# Recognizing a mixed helical surface on DmlR

A protein surface that mixes aliphatic side chains, charged groups and loops sets a binder several tasks at once. Nonpolar groups need partners of matching shape, while polar groups need compensation for any water they lose. This site on DmlR, an HTH-type transcriptional regulator from Gammaproteobacteria, presents such a surface to a 68-residue minibinder of three helices.

Target sequence: MSSLLHQSASLIAFVRAVEAGSFSAAARNAGTTPSAISKGIARLEAELNAKLFRRSTRRLSLTPEGQAFFERVAPLLQAIDDSADALRHTGGARGHLRVSMPSELGRLLMPRIHSEFLAEHPDVELDLTLLDHHVEVIREGYDVIFRVGTLADSDLKSRTLARLDMALVASPAFLGQGPRPTSIEALRALPFVRYQLNGRTLPIVFANGETLIPRGRIGLDSGFGLRAAALDGMGIAYLMKCTVQQDLDSGALVQLLPEQPLPSQAIHSLHAFGALTPIRIKLFADFVQQALLGLSPEQDGAS

Starting binder sequence: MSKEEKILKGLIEEFKGLLEKVAKKDPEVAERLAEIEKEIIKLYKENPKDGEELFREFIRMVDEEINS

The predicted pose of the binder on its target:
């Protein structure tokens, strides 16, 4: 980045000045002088036969032409700069990365995000939002989101990263001393902690096509809350097995109907970038995929 | 052929040589550069002045990285 500014990159000088909000800030970030930035911009204005900044002394104000030019070229210039970095280095993520992912999945991945991804990419600043409900990627400013389940058609670019097993679980305290349920119909008679997404309780669809609508006095909108409620004995929960594997291993939770197949759930990354997806997004999604594969000890690719 | 079409054709031909050099060293980066080229060409067709400036800068940046 900074080396390209020293090489009379008039376009880069313009974009960096807009992003930094002043010629002085852009010059500091680039390791050059405000005079060099100003000269690069003057050359660009001459080439375009257009004024990109208003003629105030020191305050940065774009003309309408300047704003339109910035919006057209800044995404492309970022993609070019990322590719130039790849040619110069082994490649690496940098910049601000705004991510949303499901609450319990984010909890499970957090240690590896810290110790592996952020350690390997010291120039990345990560904002991670742990939400289960739908978010507006563009309007809320996410670079990438992660979502479980079937995707609706959209203009978003999606990539399937893994398939995760589901489980029905309850605490020993909830089950008590009586016999455990042995059939889907027996489960129907028992209270669930209901997982709600966008105000809807999600149904359970068994691999044989049979459907159960969870019933219970408590509905929750997050996997974090759902796991916590199951541990507290509030009812049966239906959730991703990996998020409770430690609880199953310790006996804090018990898996119900382990012989009854449940379809796996796909997890996807989604973003609004076209062909010029920033490298930081690709590398983070690759990291998440590798981390998800490490959560499935029985990783034979069963669907 | 318009003047703008002749200029674009020349820029594409000049970049082709750079792209071939990158492909020999790193085919994945070369694919990414080709995708960037497609987007610059779209910009050129919509706004020839902006597209030409960006394409010339693109060529300069890639050429410098290959030869540094």
């Amino acid at each position: 980045m900074s080396s390209l500014l020293h090489q009379s990159a008039s376009l880069i000088a313009f974009v960096r000045a807009v992003e930094a909000g002043s010629f002085s800030a852009a010059a500091r970030n680039a390791g050059t002088t405000p005079s060099a930035i100003s000269k690069g911009i003057a050359r660009l204005e001459a080439e375009l036969n257009a004024k990109l900044f208003r003629r105030s002394t020191r305050r940065l104000s774009l003309t309408p032409e300047g704003q339109a030019f910035f919006e057209r070229v800044a995404p492309l210039l970022q993609a070019i700069d990322d590719s130039a970095d790849a040619l110069r280095h082994t490649g690496g993520a940098r910049g601000h990365l705004r991510v949303s992912m499901p609450s319990e999945l984010g909890r499970l991945l957090m240690p590896r995000i810290h110790s592996e991804f952020l350690a390997e990419h010291p120039d990345v600043e990560l904002d991670l939002t742990l939400l289960d409900h739908h978010v507006e990627v563009i309007r809320e400013g996410y670079d990438v989101i992660f979502r479980v389940g079937t995707l609706a058609d959209s203009d978003l670019k999606s990539r399937t990263l893994a398939r995760l097993d589901m489980a029905l679980v309850a605490s020993p305290a909830f089950l008590g001393q009586g016999p455990r349920p042995t059939s889907i119909e027996a489960l129907r008679a028992l209270p669930f902690v209901r997982y709600q997404l966008n105000g809807r309780t999600l149904p359970i669809v068994f691999a044989n096509g049979e459907t159960l609508i969870p019933r219970g006095r408590i509905g929750l909108d997050s996997g974090f809350g759902l796991r916590a409620a199951a541990l507290d004995g509030m009812g049966i929960a239906y959730l991703m097995k990996c998020t409770v594997q430690q609880d199953l291993d310790s006996g804090a939770l018990v898996q119900l109907l382990p012989e009854q197949p449940l379809p796996s759930q796909a997890i996807h990354s989604l973003h609004a970038f076209g062909a010029l997806t920033p490298i930081r997004i690709k590398l983070f999604a690759d990291f998440v995929q590798q981390a998800l594969l490490g959560l499935s000890p029985e990783q034979d690719g069963a669907s | 052929m318009s003047k703008e079409e002749k200029i674009l054709k020349g820029l594409i031909e000049e970049f082709k040589g750079l792209l071939e050099k990158v492909a020999k060293k790193d085919p994945e980066v070369a694919e990414r550069l080709a995708e960037i080229e497609k987007e610059i060409i779209k910009l050129y067709k919509e706004n020839p002045k902006d597209g030409e400036e960006l394409f010339r800068e693109f060529i300069r940046m890639v050429d410098e990285e290959i030869n540094s």

All structures and outcomes described here are computed predictions, and none has been checked by experiment.

In the starting complex, the binder's I36, L54 and F58 lie against a nonpolar stretch of the target that includes L76, A79 and I80. At one end of the interface, binder V22 and V29 meet target L87. At the other, the binder approaches the charged target residues E47 and R72. Each mutant is made from the working design, the best sequence so far, and is compared with it.

## The nonpolar center and its flanks

The pair L33A and F58Y yields a binder predicted to grip the target far less firmly than the starting design does. Binder L33, in helix 2, only grazes target S83, whereas F58, in helix 3, rests on target I80. The mutant cannot be placed on the target with confidence. The tyrosine hydroxyl may be costly to bury, or alanine may leave the binder's own helices poorly supported, but the two effects cannot be separated. Neither mutation is kept.

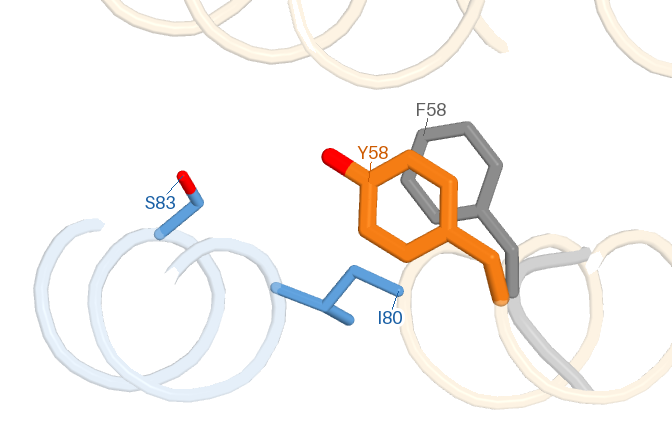
F58Y is laid onto the earlier pose near target I80 and S83, with the old side chain in gray, the new one in orange and target residues in blue. The close-ups each come from a single predicted structure, whose polar contacts are dashed; the text follows the consensus of the predictions, so the two can differ.

Introducing E53N and E65Q, at opposite ends of helix 3, is predicted to raise binding. Binder E53 lies against target L44 and L48, close to the like charge of E47, while N53 makes no steady contact. Binder E65 touches target A84, L87 and R88 and forms a salt bridge with the arginine. Q65 gives up that bridge and A84 but still leans on L87 and R88.

The binder also shifts. Its I40 reaches target L76, and its E46 replaces D50 as the salt-bridge partner of R72. Binder L43 leaves R72, and D50 leaves target F69 and comes close to E47. Relief of repulsion at position 53 is a plausible contribution, although neither mutation is tested alone. Both enter the working design.

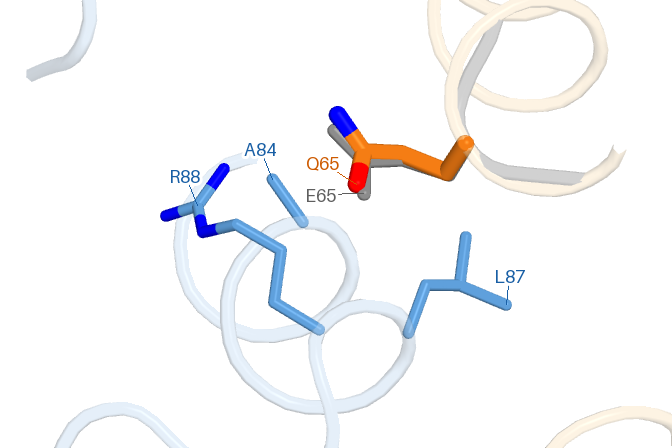
E65Q is shown with target A84, L87 and R88, with the old binder laid onto the new pose.

If I36D and L54Y are introduced into the binder, its predicted binding weakens greatly. I36, in helix 2, covers target A79 and I80, and L54, in helix 3, covers L76 and I80. No reliable bound arrangement emerges for the mutant. Aspartate would bring a charge onto a nonpolar surface, and tyrosine would need more room than leucine, so either could be responsible. The working design is unchanged.

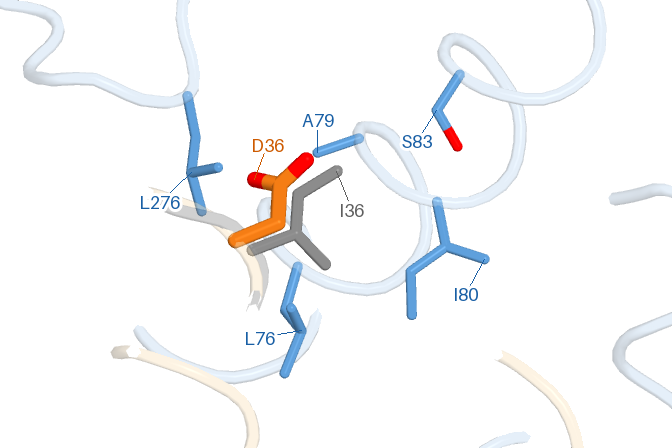
I36D is laid onto the earlier pose among target L76, A79, I80, S83 and L276.

Were the binder to take on N53K, the expected result would be a large loss of binding. Where asparagine has no steady partner, lysine forms a hydrogen bond to target S10, lies against L44 and makes a salt bridge with E47. These attractive contacts do not explain the loss. However, the binder also moves, giving up the contacts of its I40 with L76 and its E46 with R72, while its L43 and D50 return to their starting partners. The lysine may gain its contacts at the expense of the overall fit. N53 stays.

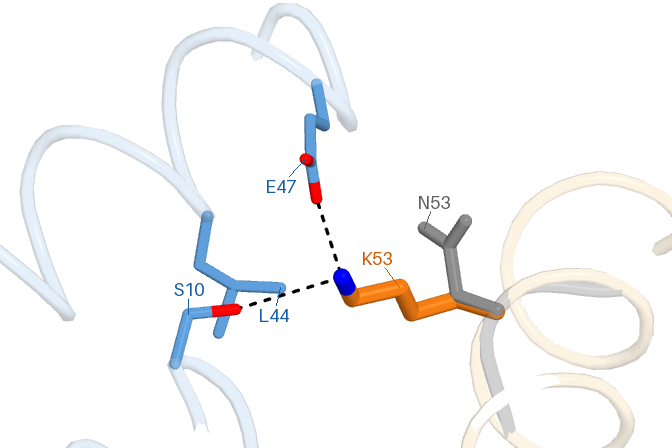
N53K is shown with target S10, L44 and E47, with the old binder laid onto the new pose.

Carrying L54M, the binder forms a modelled interaction that is weaker than that of the working design. Leucine touches target L76 and I80, whereas the longer, more flexible methionine keeps L76, reaches L11 and V73, and leaves I80. The pose shifts, again pairing binder D50 with target R72, and binder I40 and M61 lose target L76 and L4 respectively. Both side chains are nonpolar, so shape probably makes the difference. Leucine is retained.

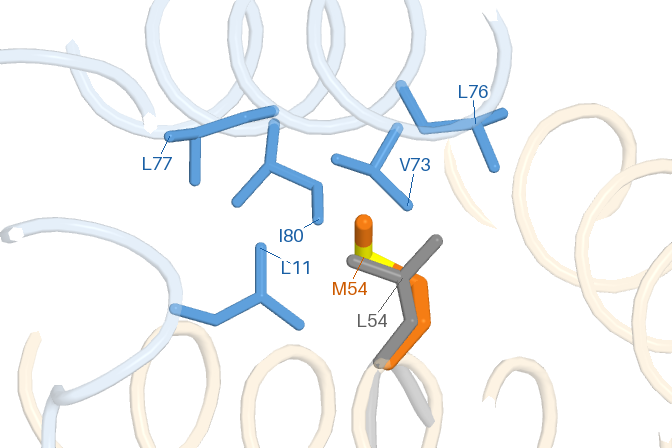
L54M is shown with target L11, V73, L76, L77 and I80, with the old binder laid onto the new pose.

## The loops near the target's termini

E35R yields a binder that is predicted to hold the target less firmly than the working design. Binder E35, in helix 2, only brushes the target loop residues A275 and L276. Arginine settles against A275 without finding a charged partner, and elsewhere binder M61 loses target L4. The local contacts offer no clear reason for the decline, and the mutation is dropped.

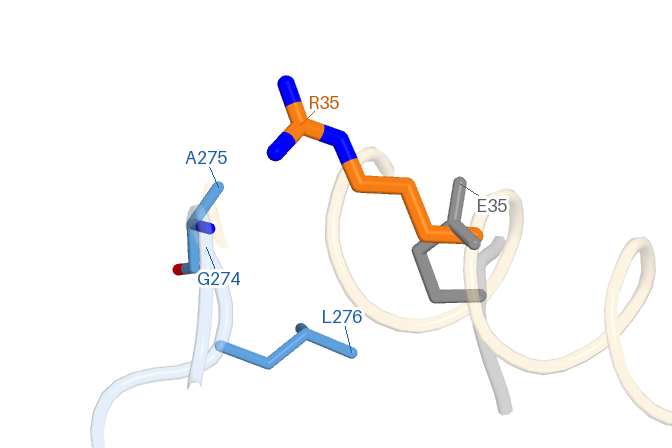
E35R is shown beside target G274, A275 and L276.

Introducing E57D, in helix 3, raises computed binding. Glutamate simply lies against target Q7. Aspartate, one methylene shorter, contacts L5 and Q7, accepts hydrogen bonds from the backbone of H6, Q7 and S8, and also bonds to the S8 side chain. Nearby, binder N53 gains target Q7 and binder L54 gains L77. Since the charge is unchanged, the likely cause is geometry: the shorter side chain holds its carboxylate where the loop's backbone NH groups can converge on it. D57 joins the working design.

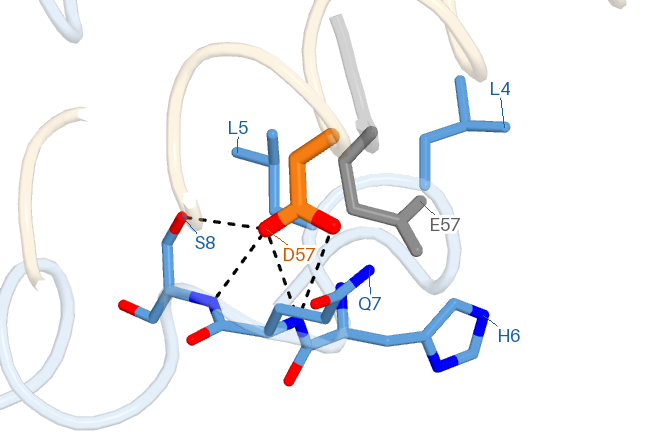
E57D is shown with the target segment from L4 to S8.

If R32H and M61K are introduced together, binding is expected to weaken. Binder R32, in helix 2, rests on target L276 and donates a hydrogen bond to the backbone of T277; histidine instead touches P278 and I279. Binder M61, in helix 3, contacts target L4 and A84; lysine keeps A84, trades L4 for I80 and forms a salt bridge with D81. Binder Q65 also gains A84, while L54 loses L77. The new bridge may not repay a lost hydrogen bond or a charge placed beside I80, but the blame cannot be assigned to either mutation. Both are set aside.

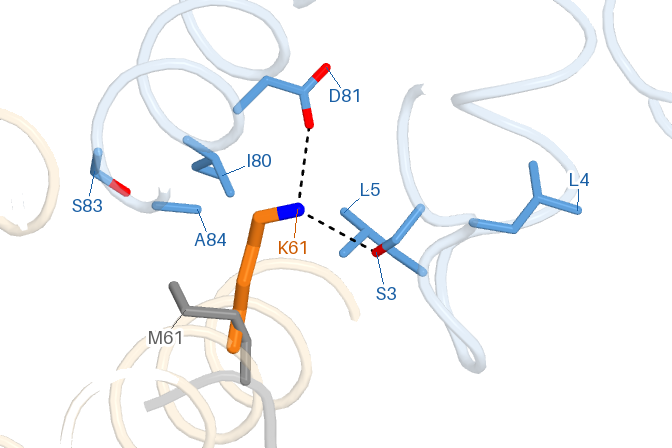
M61K is shown with nearby target residues including L4, I80, D81 and A84.

## The margins near L87 and Q7

Were the binder to take on V29L, the result would be essentially no change in predicted binding. Valine, early in helix 2, touches target L87, and leucine reaches A86 as well. There seems to be room for the larger side chain, though the added contact brings no evident benefit. The working design keeps V29.

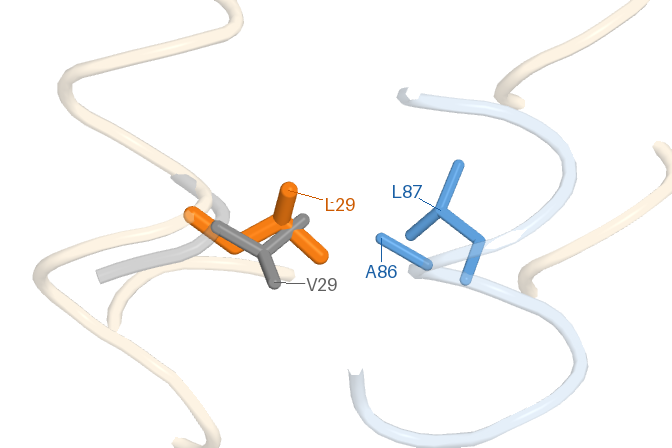
V29L is shown beside target A86 and L87.

Carrying N53G, the binder forms a predicted interaction that roughly matches that of the working design. Asparagine now lies against target Q7, whereas glycine scarcely reaches Q7 and S8. Binder L43 gains target F69, and L54 loses L77. That the side chain can be removed suggests that asparagine contributes little of its own, and that any earlier benefit at this position comes from removing glutamate. N53 remains in place.

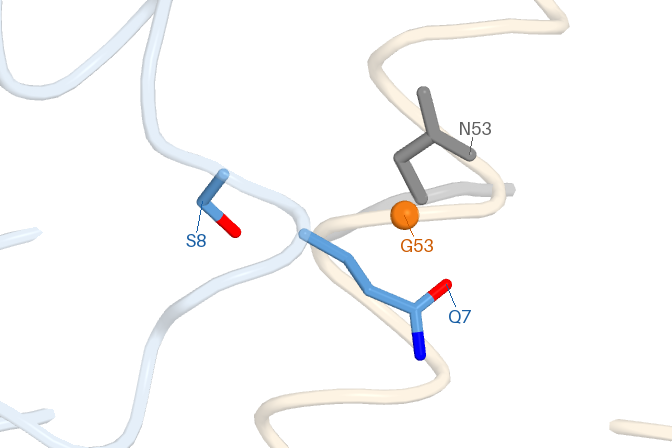
N53G is shown beside target Q7 and S8.

D26N yields a binder expected to grip the target about as firmly as the working design. This position lies in the loop between the binder's first two helices, and neither residue has a lasting contact with the target. Its charge appears to matter little to recognition, and D26 is retained.

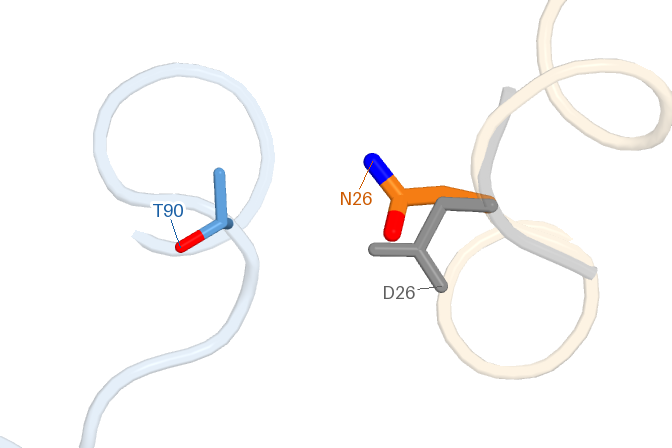
D26N is shown with target T90.

## The rim around E47 and R72

Introducing D50V, near the start of helix 3, is predicted to strengthen binding. In the working design, aspartate touches target L11 and sits close to the negative charge of E47. Valine makes only glancing contact with L11, L44, E47, L48 and F69, and binder L54 loses L77. With so little new packing, the gain probably comes from removing a repelled carboxylate from largely nonpolar surroundings. V50 is carried forward.

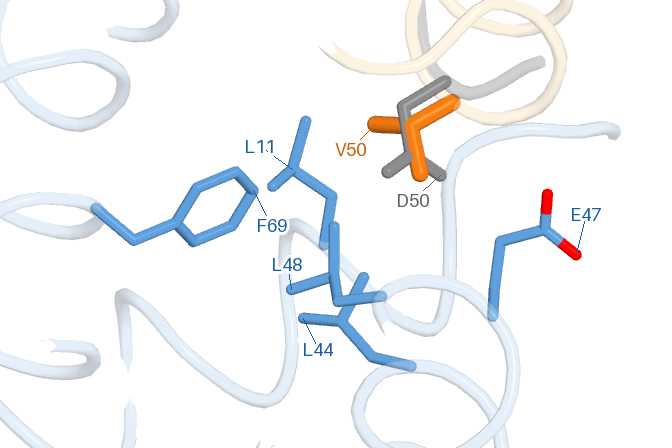
D50V is shown among target L11, L44, E47, L48 and F69.

If E46K is introduced at the end of helix 2, modelled binding improves. Glutamate forms a salt bridge with target R72, and lysine replaces it with a like charge near that arginine. Farther away, binder R32 gains a contact with target I279. The local contacts do not explain the improvement. An exposed salt bridge can be worth little in water, and the binder's overall charge may play a part, but this is conjecture. K46 becomes part of the working design.

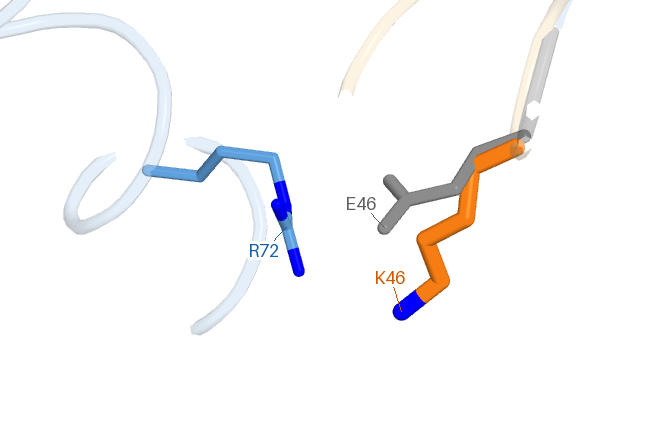
E46K is shown beside target R72.

## The side chains facing L76 and I80

Were the binder to take on F58N, the predicted result would be a severe loss of binding. Phenylalanine lays its ring against target I80, and with asparagine no dependable complex is obtained. A small polar amide presumably leaves a gap and brings unsatisfied hydrogen-bonding groups into a nonpolar region. Here a single mutation isolates the importance of F58, which stays.

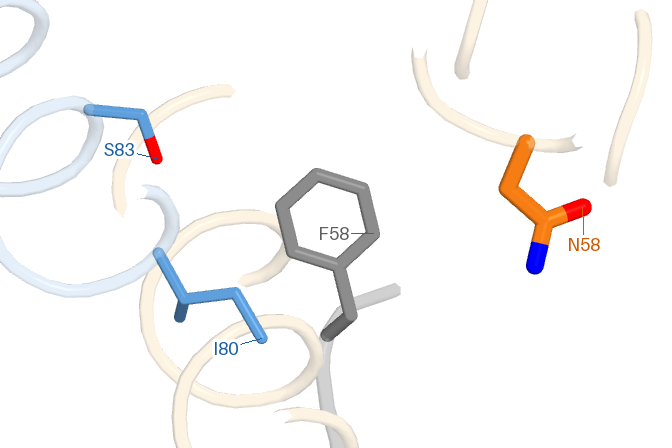
F58N is laid onto the earlier pose near target I80 and S83.

Carrying L54V and V62I, both in helix 3, the binder forms an interaction predicted to be far weaker than that of the working design. Binder L54 now contacts target L11, L76 and I80 and makes a backbone hydrogen bond to S8, while V62 touches L87. The mutant's position on the target is uncertain. Valine may be too short to span leucine's partners, and it is less favorable in a helix, but crowding by isoleucine at position 62 cannot be excluded. Neither mutation is adopted.

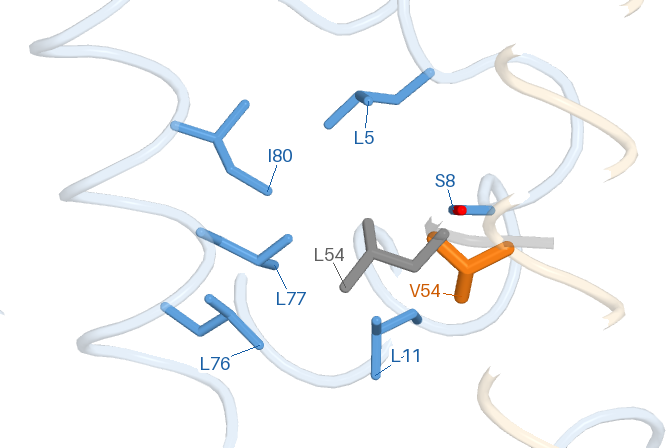
L54V is laid onto the earlier pose among target residues including S8, L11, L76 and I80.

I40K yields a binder whose computed grip is far looser than that of the working design. Isoleucine, in helix 2, sits against target L76, and the lysine mutant has no well-defined binding mode. Burying an ammonium group here probably costs too much, whether at the interface or between the binder's own helices. I40 is kept.

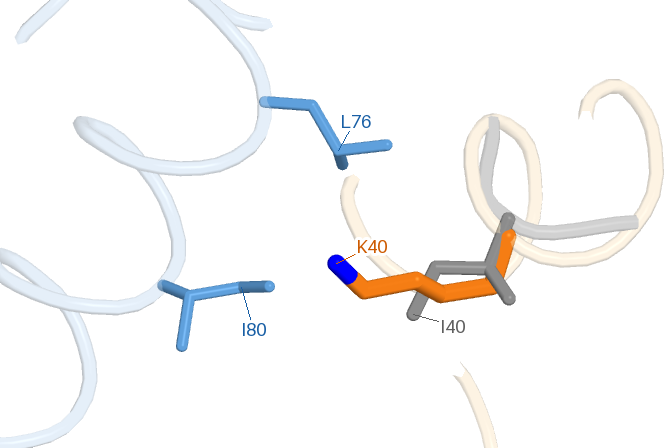
I40K is laid onto the earlier pose near target L76 and I80.

## The interface as a whole

The best design of the series carries E46K, D50V, E53N, E57D and E65Q. It is predicted to bind far better than the starting design, and its interface is modelled with confidence.

Final binder sequence: MSKEEKILKGLIEEFKGLLEKVAKKDPEVAERLAEIEKEIIKLYKKNPKVGENLFRDFIRMVDEQINS

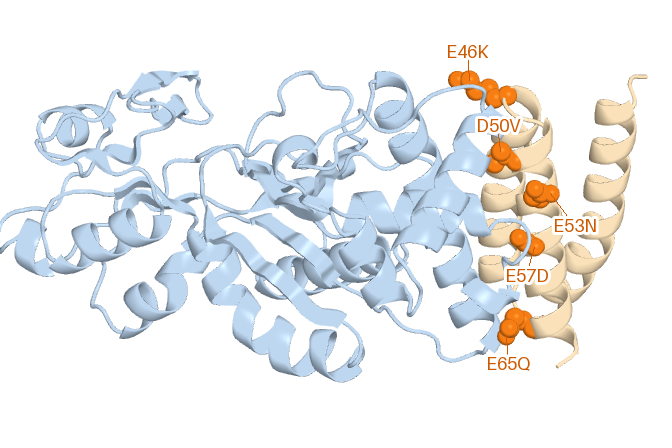
The final complex is shown with the target in pale blue, the binder in pale orange and the side chains that differ from the start as orange spheres.

The predictions favor a binder that covers target L76, A79 and I80 with well-fitted nonpolar side chains. Single mutations support a large hydrophobic ring at binder position 58, an aliphatic residue such as isoleucine at 40, and leucine over methionine at 54. I36 belongs to the same patch, although its evidence comes from a double mutant, as does the case for keeping R32 and M61. Beside this patch, the favored polar anchor is aspartate at 57, which meets the backbone of target H6, Q7 and S8.

Near target E47, the predictions favor uncharged binder residues of modest size, with valine at 50 and asparagine or glycine at 53. They also prefer lysine to glutamate at 46 and glutamate to arginine at 35, for reasons the contacts leave open, while positions 26 and 29 tolerate conservative changes. They argue against polar or charged groups in the nonpolar center, against lysine at 53, and against choosing any side chain merely because it can form a salt bridge.